Side-chain preferences of a minibinder against a bacterial thioesterase domain

The target, a bacterial thioesterase domain-containing protein, has the sequence: MNDTSVPEGFKPIKRLAAFMEMLGPIYVKTVGKSHIVALRIDEKHLNIAGIAHGGMLVTLADSALGINLSYHDEPPRRLVTVNLSTDFLQPAKLGDWIEAHVTVQRMGIHLAFASCNLMCGTKHVLRASGVFAVLQAGSTIPSKERFDG

The starting design, a minibinder of two helices, has the sequence: DEKFQKAKKKELKKYQKREDKISKKYAKLRDKLADGMSEEEFQKELAELNEERAEVQDEFHDKLEEIYEERDKENQ

This is the structural model for those sequences.
């Protein structure tokens, strides 16, 4: 029996790139200025050993970092990943609800810096740190392309 | 542009070496948790490691921002 419940306040992200759609459904809950990005571990997310694939977890962290940094200010800005450092702490298993919690460290003209913790309840699954480059000074995401449209 | 890319690559490589040293400490902490470390001890050590990493990250962030600023000066 699979737990399909979605915690209160989480809504599916409507505008996902094709790669992320394959990992979906992916959810977001906005609390103040923070965007908690989440998914439920399903069979498609598992590696051969039967735990969540590390690369998939890294993808979730990268997406959460990007969303929180892009939408940190209005209007949202386009970013690309420059560096992503990760540490795997505890495994995630089938049925786990994984939440990516992001802390914005710095927002500069050229660079943005943030950290991310992937959590299952109080369990620390992965931590990540990201450096992102701002694409063209003043480049923005039009409203029709925003993840929360 | 070649000068900027070389400086950026050098700082990223230097940062990666420092991050690798800290990542070994996270791996050891993960092993301690698997061997029965209490949740309270895990959270305390995790916080200490996060603090150590924050210092490495702050220096890296400063250096990388300087490199981008230098590029802007040279492009004017």
């Amino acid at each position: 029996m699979n737990d399909t419940s979605v915690p209160e306040g989480f809504k599916p992200i409507k505008r996902l790139a094709a790669f992320m759609e394959m990992l979906g459904p992916i959810y977001v809950k906005t609390v103040g200025k923070s965007h908690i990005v989440a998914l439920r571990i399903d069979e498609k997310h598992l590696n051969i050993a039967g735990i969540a694939h590390g690369g998939m977890l890294v993808t979730l962290a990268d997406s959460a970092l990007g969303i929180n940094l892009s939408y940190h200010d209005e209007p949202p800005r386009r970013l690309v990943t420059v560096n992503l450092s990760t540490d795997f702490l505890q495994p995630a298993k089938l049925g786990d609800w994984i939440e990516a919690h992001v802390t914005v460290q710095r927002m500069g003209i050229h660079l943005a810096f943030a950290s991310c913790n992937l959590m299952c309840g109080t369990k620390h699954v992965l931590r990540a740190s990201g450096v992102f480059a701002v694409l063209q000074a003043g480049s923005t995401i039009p409203s029709k392309e925003r993840f929360d449209g | 542009d070649e000068k900027f890319q070389k400086a950026k690559k050098k700082e990223l490589k230097k940062y990666q070496k420092r991050e690798d040293k800290i990542s070994k400490k996270y791996a050891k902490l993960r092993d301690k948790l698997a061997d029965g470390m209490s949740e309270e001890e895990f959270q305390k050590e995790l916080a200490e490691l996060n603090e150590e990493r924050a210092e490495v990250q702050d220096e890296f962030h400063d250096k990388l921002e300087e490199i981008y600023e230098e590029r802007d000066k040279e492009n004017q």

The site is a face of target strands and their adjoining loops. It combines charged residues (D87, R106, R127), small polar ones (S85, S129) and hydrophobic ones (L89, L111, F113, V131). The binder's first helix passes over D87 and L89, while its second runs from H124 past R127 and F113 to H110. Residues numbered up to 76 belong to the binder, and all higher numbers cited belong to the target. Every structure and binding outcome here is computed, not measured. Each candidate is made from, and compared with, the best design so far, called the incumbent.

With E19K/Y68L in place, the binder is predicted to fall far short of the starting design. Y68, late in the second helix, lies against target H110 and L111, whereas E19 in the first only grazes S85. Leucine may cover that loop and strand less well than an aromatic ring, but the candidate has no reliable pose in which to check this.

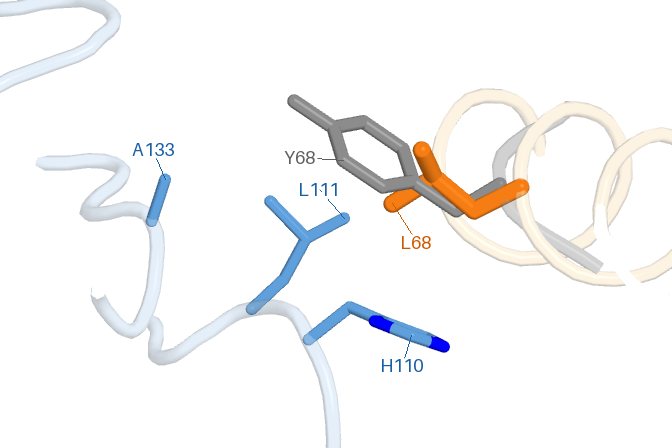
Y68L near target H110, L111 and A133, with the variant laid onto the earlier design's pose, the old side chain gray, the new one orange and target residues blue. The close-ups each come from a single predicted structure, whose polar contacts are dashed; the text goes by what most predictions agree on, which may be fewer bonds.

The pair S23T/R53K weakens predicted binding. In the incumbent, S23 hydrogen-bonds to target D87, and R53 reaches from the second helix to form a salt bridge with the same aspartate. Both edits look conservative, yet threonine adds a branch and lysine lacks arginine's broad, flat bonding group. Either could disturb the contacts around D87, though the new pose is too uncertain to say.

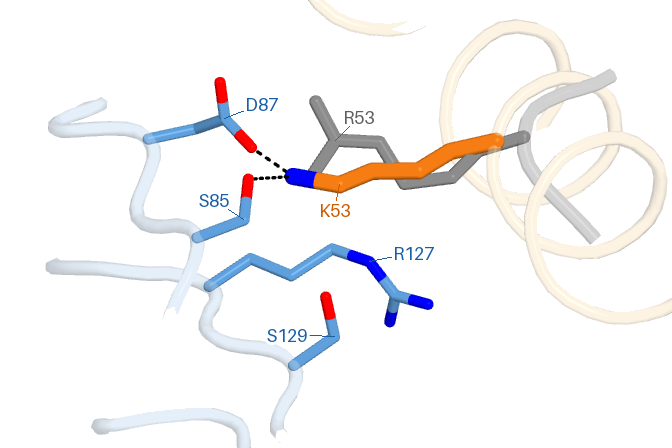
R53K with target S85, D87, R127 and S129.

Consider next E19R/N50D, which greatly improves predicted binding. Where E19 brushed target S85, R19 lies along S85 and S129, hydrogen-bonds to S129 and forms a salt bridge with D87, which R53 relinquishes as it bonds to N117. In the second helix, D50 turns a hydrogen bond with target R127 into a salt bridge. Each edit sets an opposite charge beside a charged target residue, a plausible source of the gain, although their shares cannot be separated. This candidate becomes the incumbent.

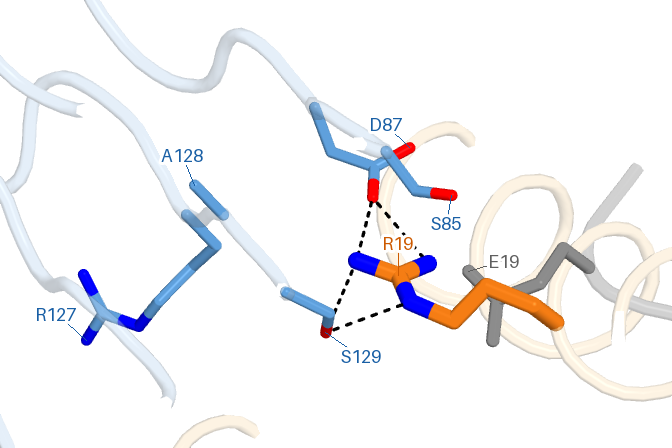
E19R with target S85, D87, R127, A128 and S129.

Given F42R/A54R, the binder will likely bind much worse. F42, early in the second helix, rests against target H124, and A54 sits at the edge of Q105. No dependable pose emerges, but the edits may sacrifice an aromatic contact and crowd long, positive side chains toward a face that already carries R106 and R127.

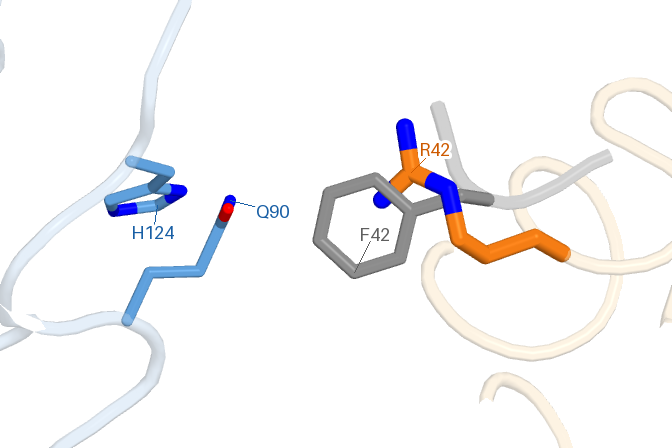
F42R with target Q90 and H124.

Evaluated computationally, E55K/Q57M looks like an upgrade. Position 55 has no lasting contact with the target before or after. Q57, midway along the second helix, hydrogen-bonds to target S115 and the backbone of A114 and G130, whereas M57 settles against Q105, F113, A114 and S129. A flexible nonpolar chain may fill this patch at less cost than an amide that must shed its water, though K55 could contribute indirectly. Both edits pass into the new incumbent.

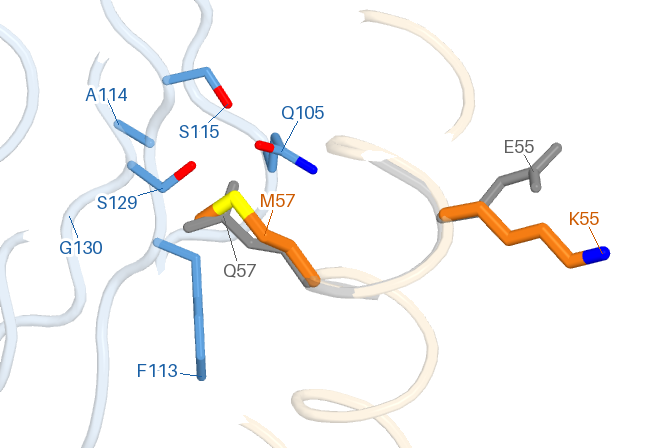
Q57M and E55K with target Q105, F113, A114, S115, S129 and G130.

With Q16E/Y68W, the modelled binder underperforms the incumbent by a wide margin. Position 16 remains barely in reach of target N83. W68 keeps the tyrosine's contact with H110 but loses L111, suggesting that a larger ring fits no better here. R19 also gives up its bonds to D87 and S129 and bonds to N83, perhaps influenced by the new negative charge a helical turn away.

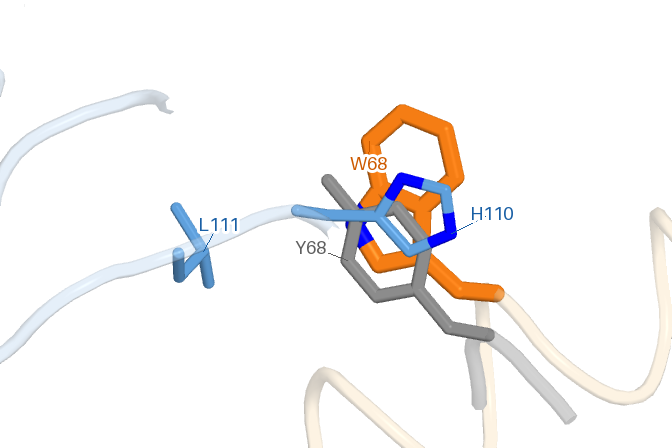
Y68W with target H110 and L111.

The edits Y15H/R71N sharply weaken predicted binding. Y15 in the first helix covers target V131, and R71 near the end of the second skims H110; neither replacement holds a steady contact. The smaller, more polar histidine probably suits valine poorly, and the effect appears to spread, since R19 leaves S129 and M57 leaves Q105.

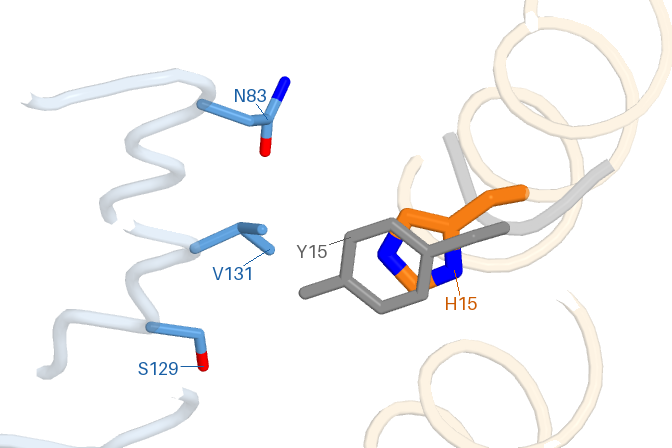
Y15H with target N83, S129 and V131.

Turning to Y26N/H61D, the prediction is a severe loss of binding. Y26 in the first helix spans target D87, L89 and R127, while H61 in the second lies against R106 and F113 and hydrogen-bonds to R106. The candidate cannot be placed with confidence. Asparagine presumably cannot replace the ring's breadth, and aspartate, though complementary to R106, would put a charge beside hydrophobic F113.

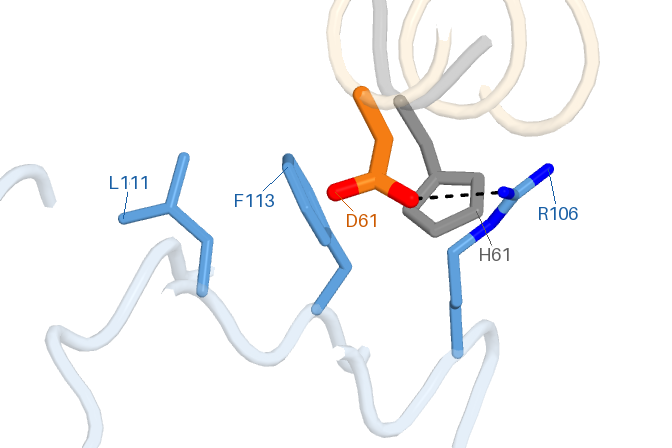
H61D with target R106, L111 and F113.

If the binder receives D58S/E65W, it is expected to bind far less well. Both second-helix positions are peripheral in the incumbent: position 58 grazes target Q105 before and after, and W65 only brushes R106, G108 and I109, where E65 brushed G108. Y15 slips off V131 and R19 lies less closely against S129. Removing acidic residues near R106 may matter, but the contacts do not clearly explain so large a drop.

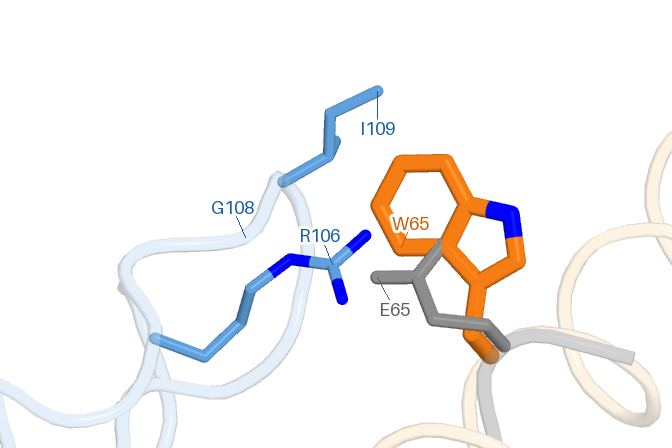
E65W with target R106, G108 and I109.

In the computed comparison, R19F/L46N is a major downgrade. Phenylalanine cannot make R19's salt bridge to target D87 or its hydrogen bond to S129. Asparagine, in turn, removes the nonpolar surface that L46 presents from the second helix to H124 and R127. With no trustworthy pose, either loss remains a possible cause.

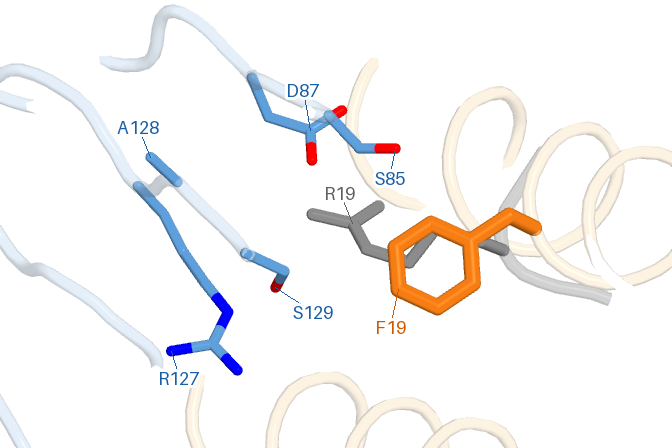
R19F with target S85, D87, R127, A128 and S129.

With Y26F/R71F in place, the binder appears much weaker than the incumbent in prediction. F26 still meets target D87 and R127 but no longer L89, and F71 loses the arginine's faint contact with H110. The tyrosine hydroxyl may help seat the ring, yet these modest changes hardly account for the result, and the edit at 71 cannot be discounted.

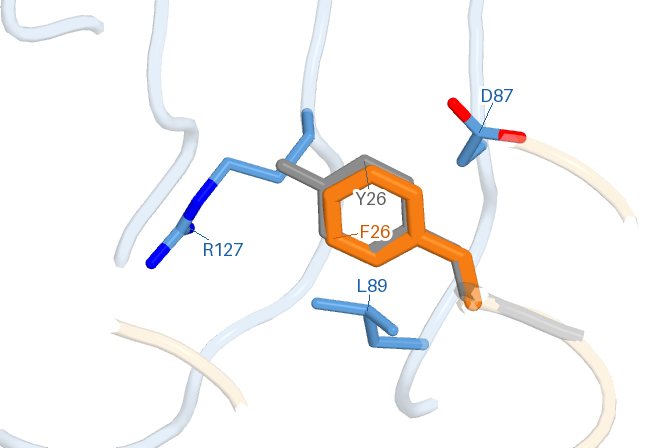
Y26F with target D87, L89 and R127.

The combination R19K/Y26I greatly reduces predicted binding. K19 keeps the positive charge but bonds to target N83 and S85 in place of D87 and S129. I26 touches only D87, abandoning L89 and R127, and R53 loses its bonds to N117 and the A128 backbone. Charge and hydrophobicity alone therefore seem insufficient, and the shapes of arginine and tyrosine probably count as well.

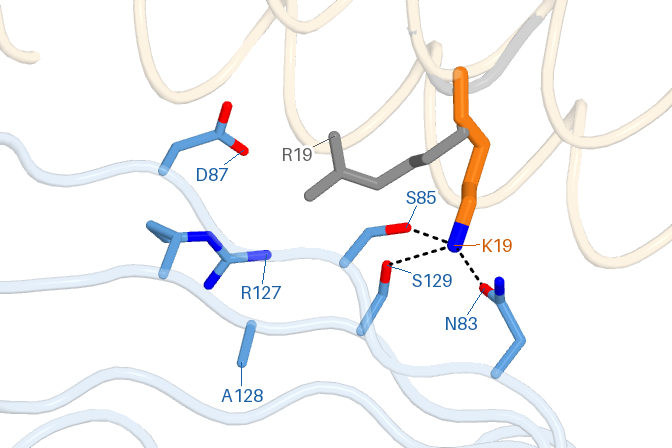
R19K with target N83, S85, D87, R127, A128 and S129.

Next comes Y15N/R53H, which is predicted to hurt binding badly. N15, like histidine before it, fails to hold target V131. R53 hydrogen-bonds to N117 and the backbone of A128 despite the like charge of R127 nearby, whereas the shorter H53 merely skims R127 and S129. R19 also leaves S129, and L46 leaves R127. Any relief from repulsion seems outweighed by the lost contacts.

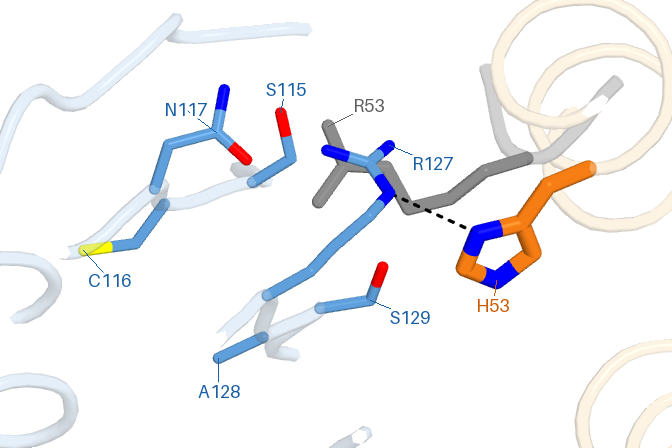
R53H with target S115, C116, N117, R127, A128 and S129.

Given S23R/R53L, the binder will likely bind much more weakly. R23 replaces serine's hydrogen bond to target D87 with a salt bridge and adds bonds to S85 and the T86 backbone. However, R19 loses its bonds to D87 and S129, as though the arginines compete, and Y15 leaves V131. L53 cannot hydrogen-bond through its side chain and only brushes R127 and S129. A new salt bridge may be worth little when it displaces an existing one.

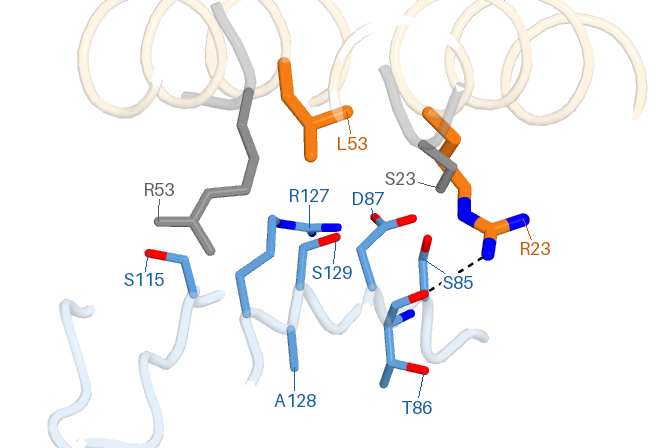
R53L and S23R with target S85, T86, D87, S115, R127, A128 and S129.

On computational assessment, Y26I/R30M looks like a steep downgrade. Y26 and R30, a turn apart in the first helix, both lie against target L89. The candidate's pose is unresolved, but isoleucine has already failed to reach L89 in another pairing, and methionine may be unable to compensate.

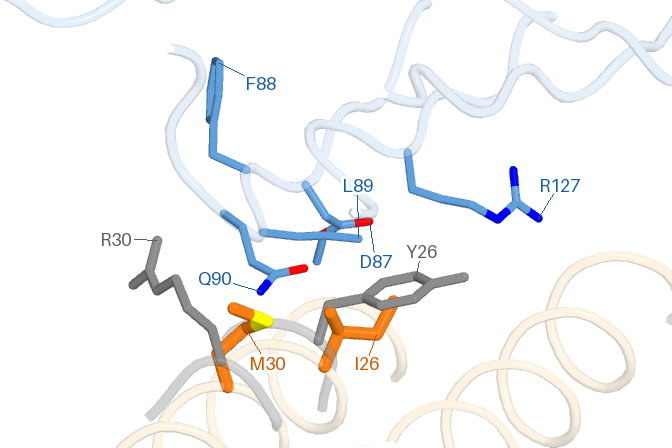
R30M and Y26I with target D87, F88, L89, Q90 and R127.

With A7G/H61V, the binder is predicted to roughly match the incumbent, which is retained. Position 7 stays clear of the target. V61 loses the hydrogen bond to target R106 but still lies against R106 and F113, while E65 gains a salt bridge to R106 and D72 a hydrogen bond to H110. Nonpolar contact at 61 thus seems more important than its hydrogen bond. Y15 leaves V131 here too, so that loss need not be costly in itself.

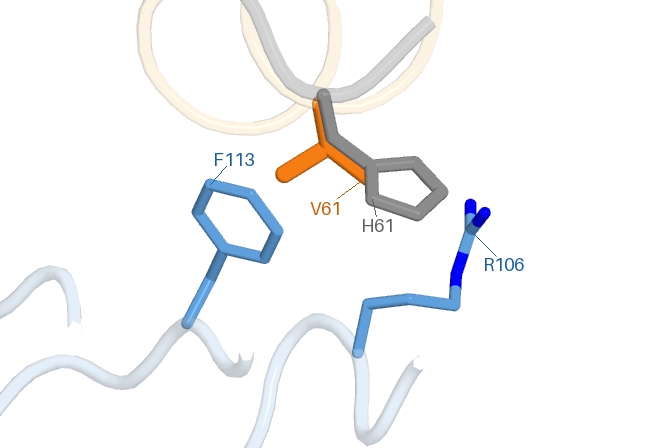
H61V with target R106 and F113.

The pair S23R/R30K strongly weakens predicted binding. K30 preserves the contact with target L89. R23 this time only grazes S85, T86 and D87, so serine's hydrogen bond goes unreplaced, and R19 fits less closely against S129. Both candidates carrying R23 disturb R19, which suggests that there is little room for a second arginine, although neither tests it alone.

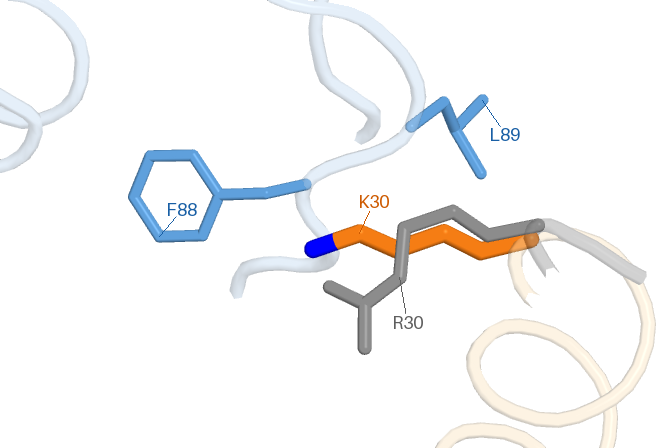
R30K with target F88 and L89.

The best design overall carries E19R/N50D/E55K/Q57M, has a confidently modelled interface and is predicted to bind far better than the start. Its sequence is: DEKFQKAKKKELKKYQKRRDKISKKYAKLRDKLADGMSEEEFQKELAELDEERAKVMDEFHDKLEEIYEERDKENQ

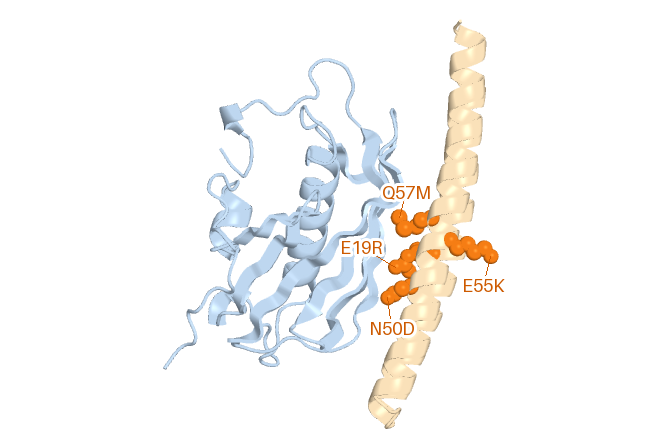
The whole final complex, with the target pale blue, the binder pale orange and side chains that differ from the start as orange spheres.

Because edits came in pairs, the preferences of individual positions are inferences. At the polar centre of the site, the predictions favor arginine at binder position 19 to bridge target D87 and S129, a small serine at 23 beside it, aspartate at 50 opposite R127, and arginine at 53 to reach N117 and the A128 backbone. Around this centre they favor tyrosines at 15, 26 and 68, over V131, L89 and H110 with L111 respectively, along with hydrophobic F42 and L46 against H124 and the long chain of R30 along L89. Near target F113 they favor methionine at 57, supported by F60 and by histidine or valine at 61.

The predictions argue against shrinking or swapping those tyrosines, adding a second arginine beside D87, and placing charged or small polar residues at 42 or 46, or aspartate at 61. They also caution against assuming that lysine can stand in for arginine at 19 or 53, or that positions at the fringe of the interface are free to change.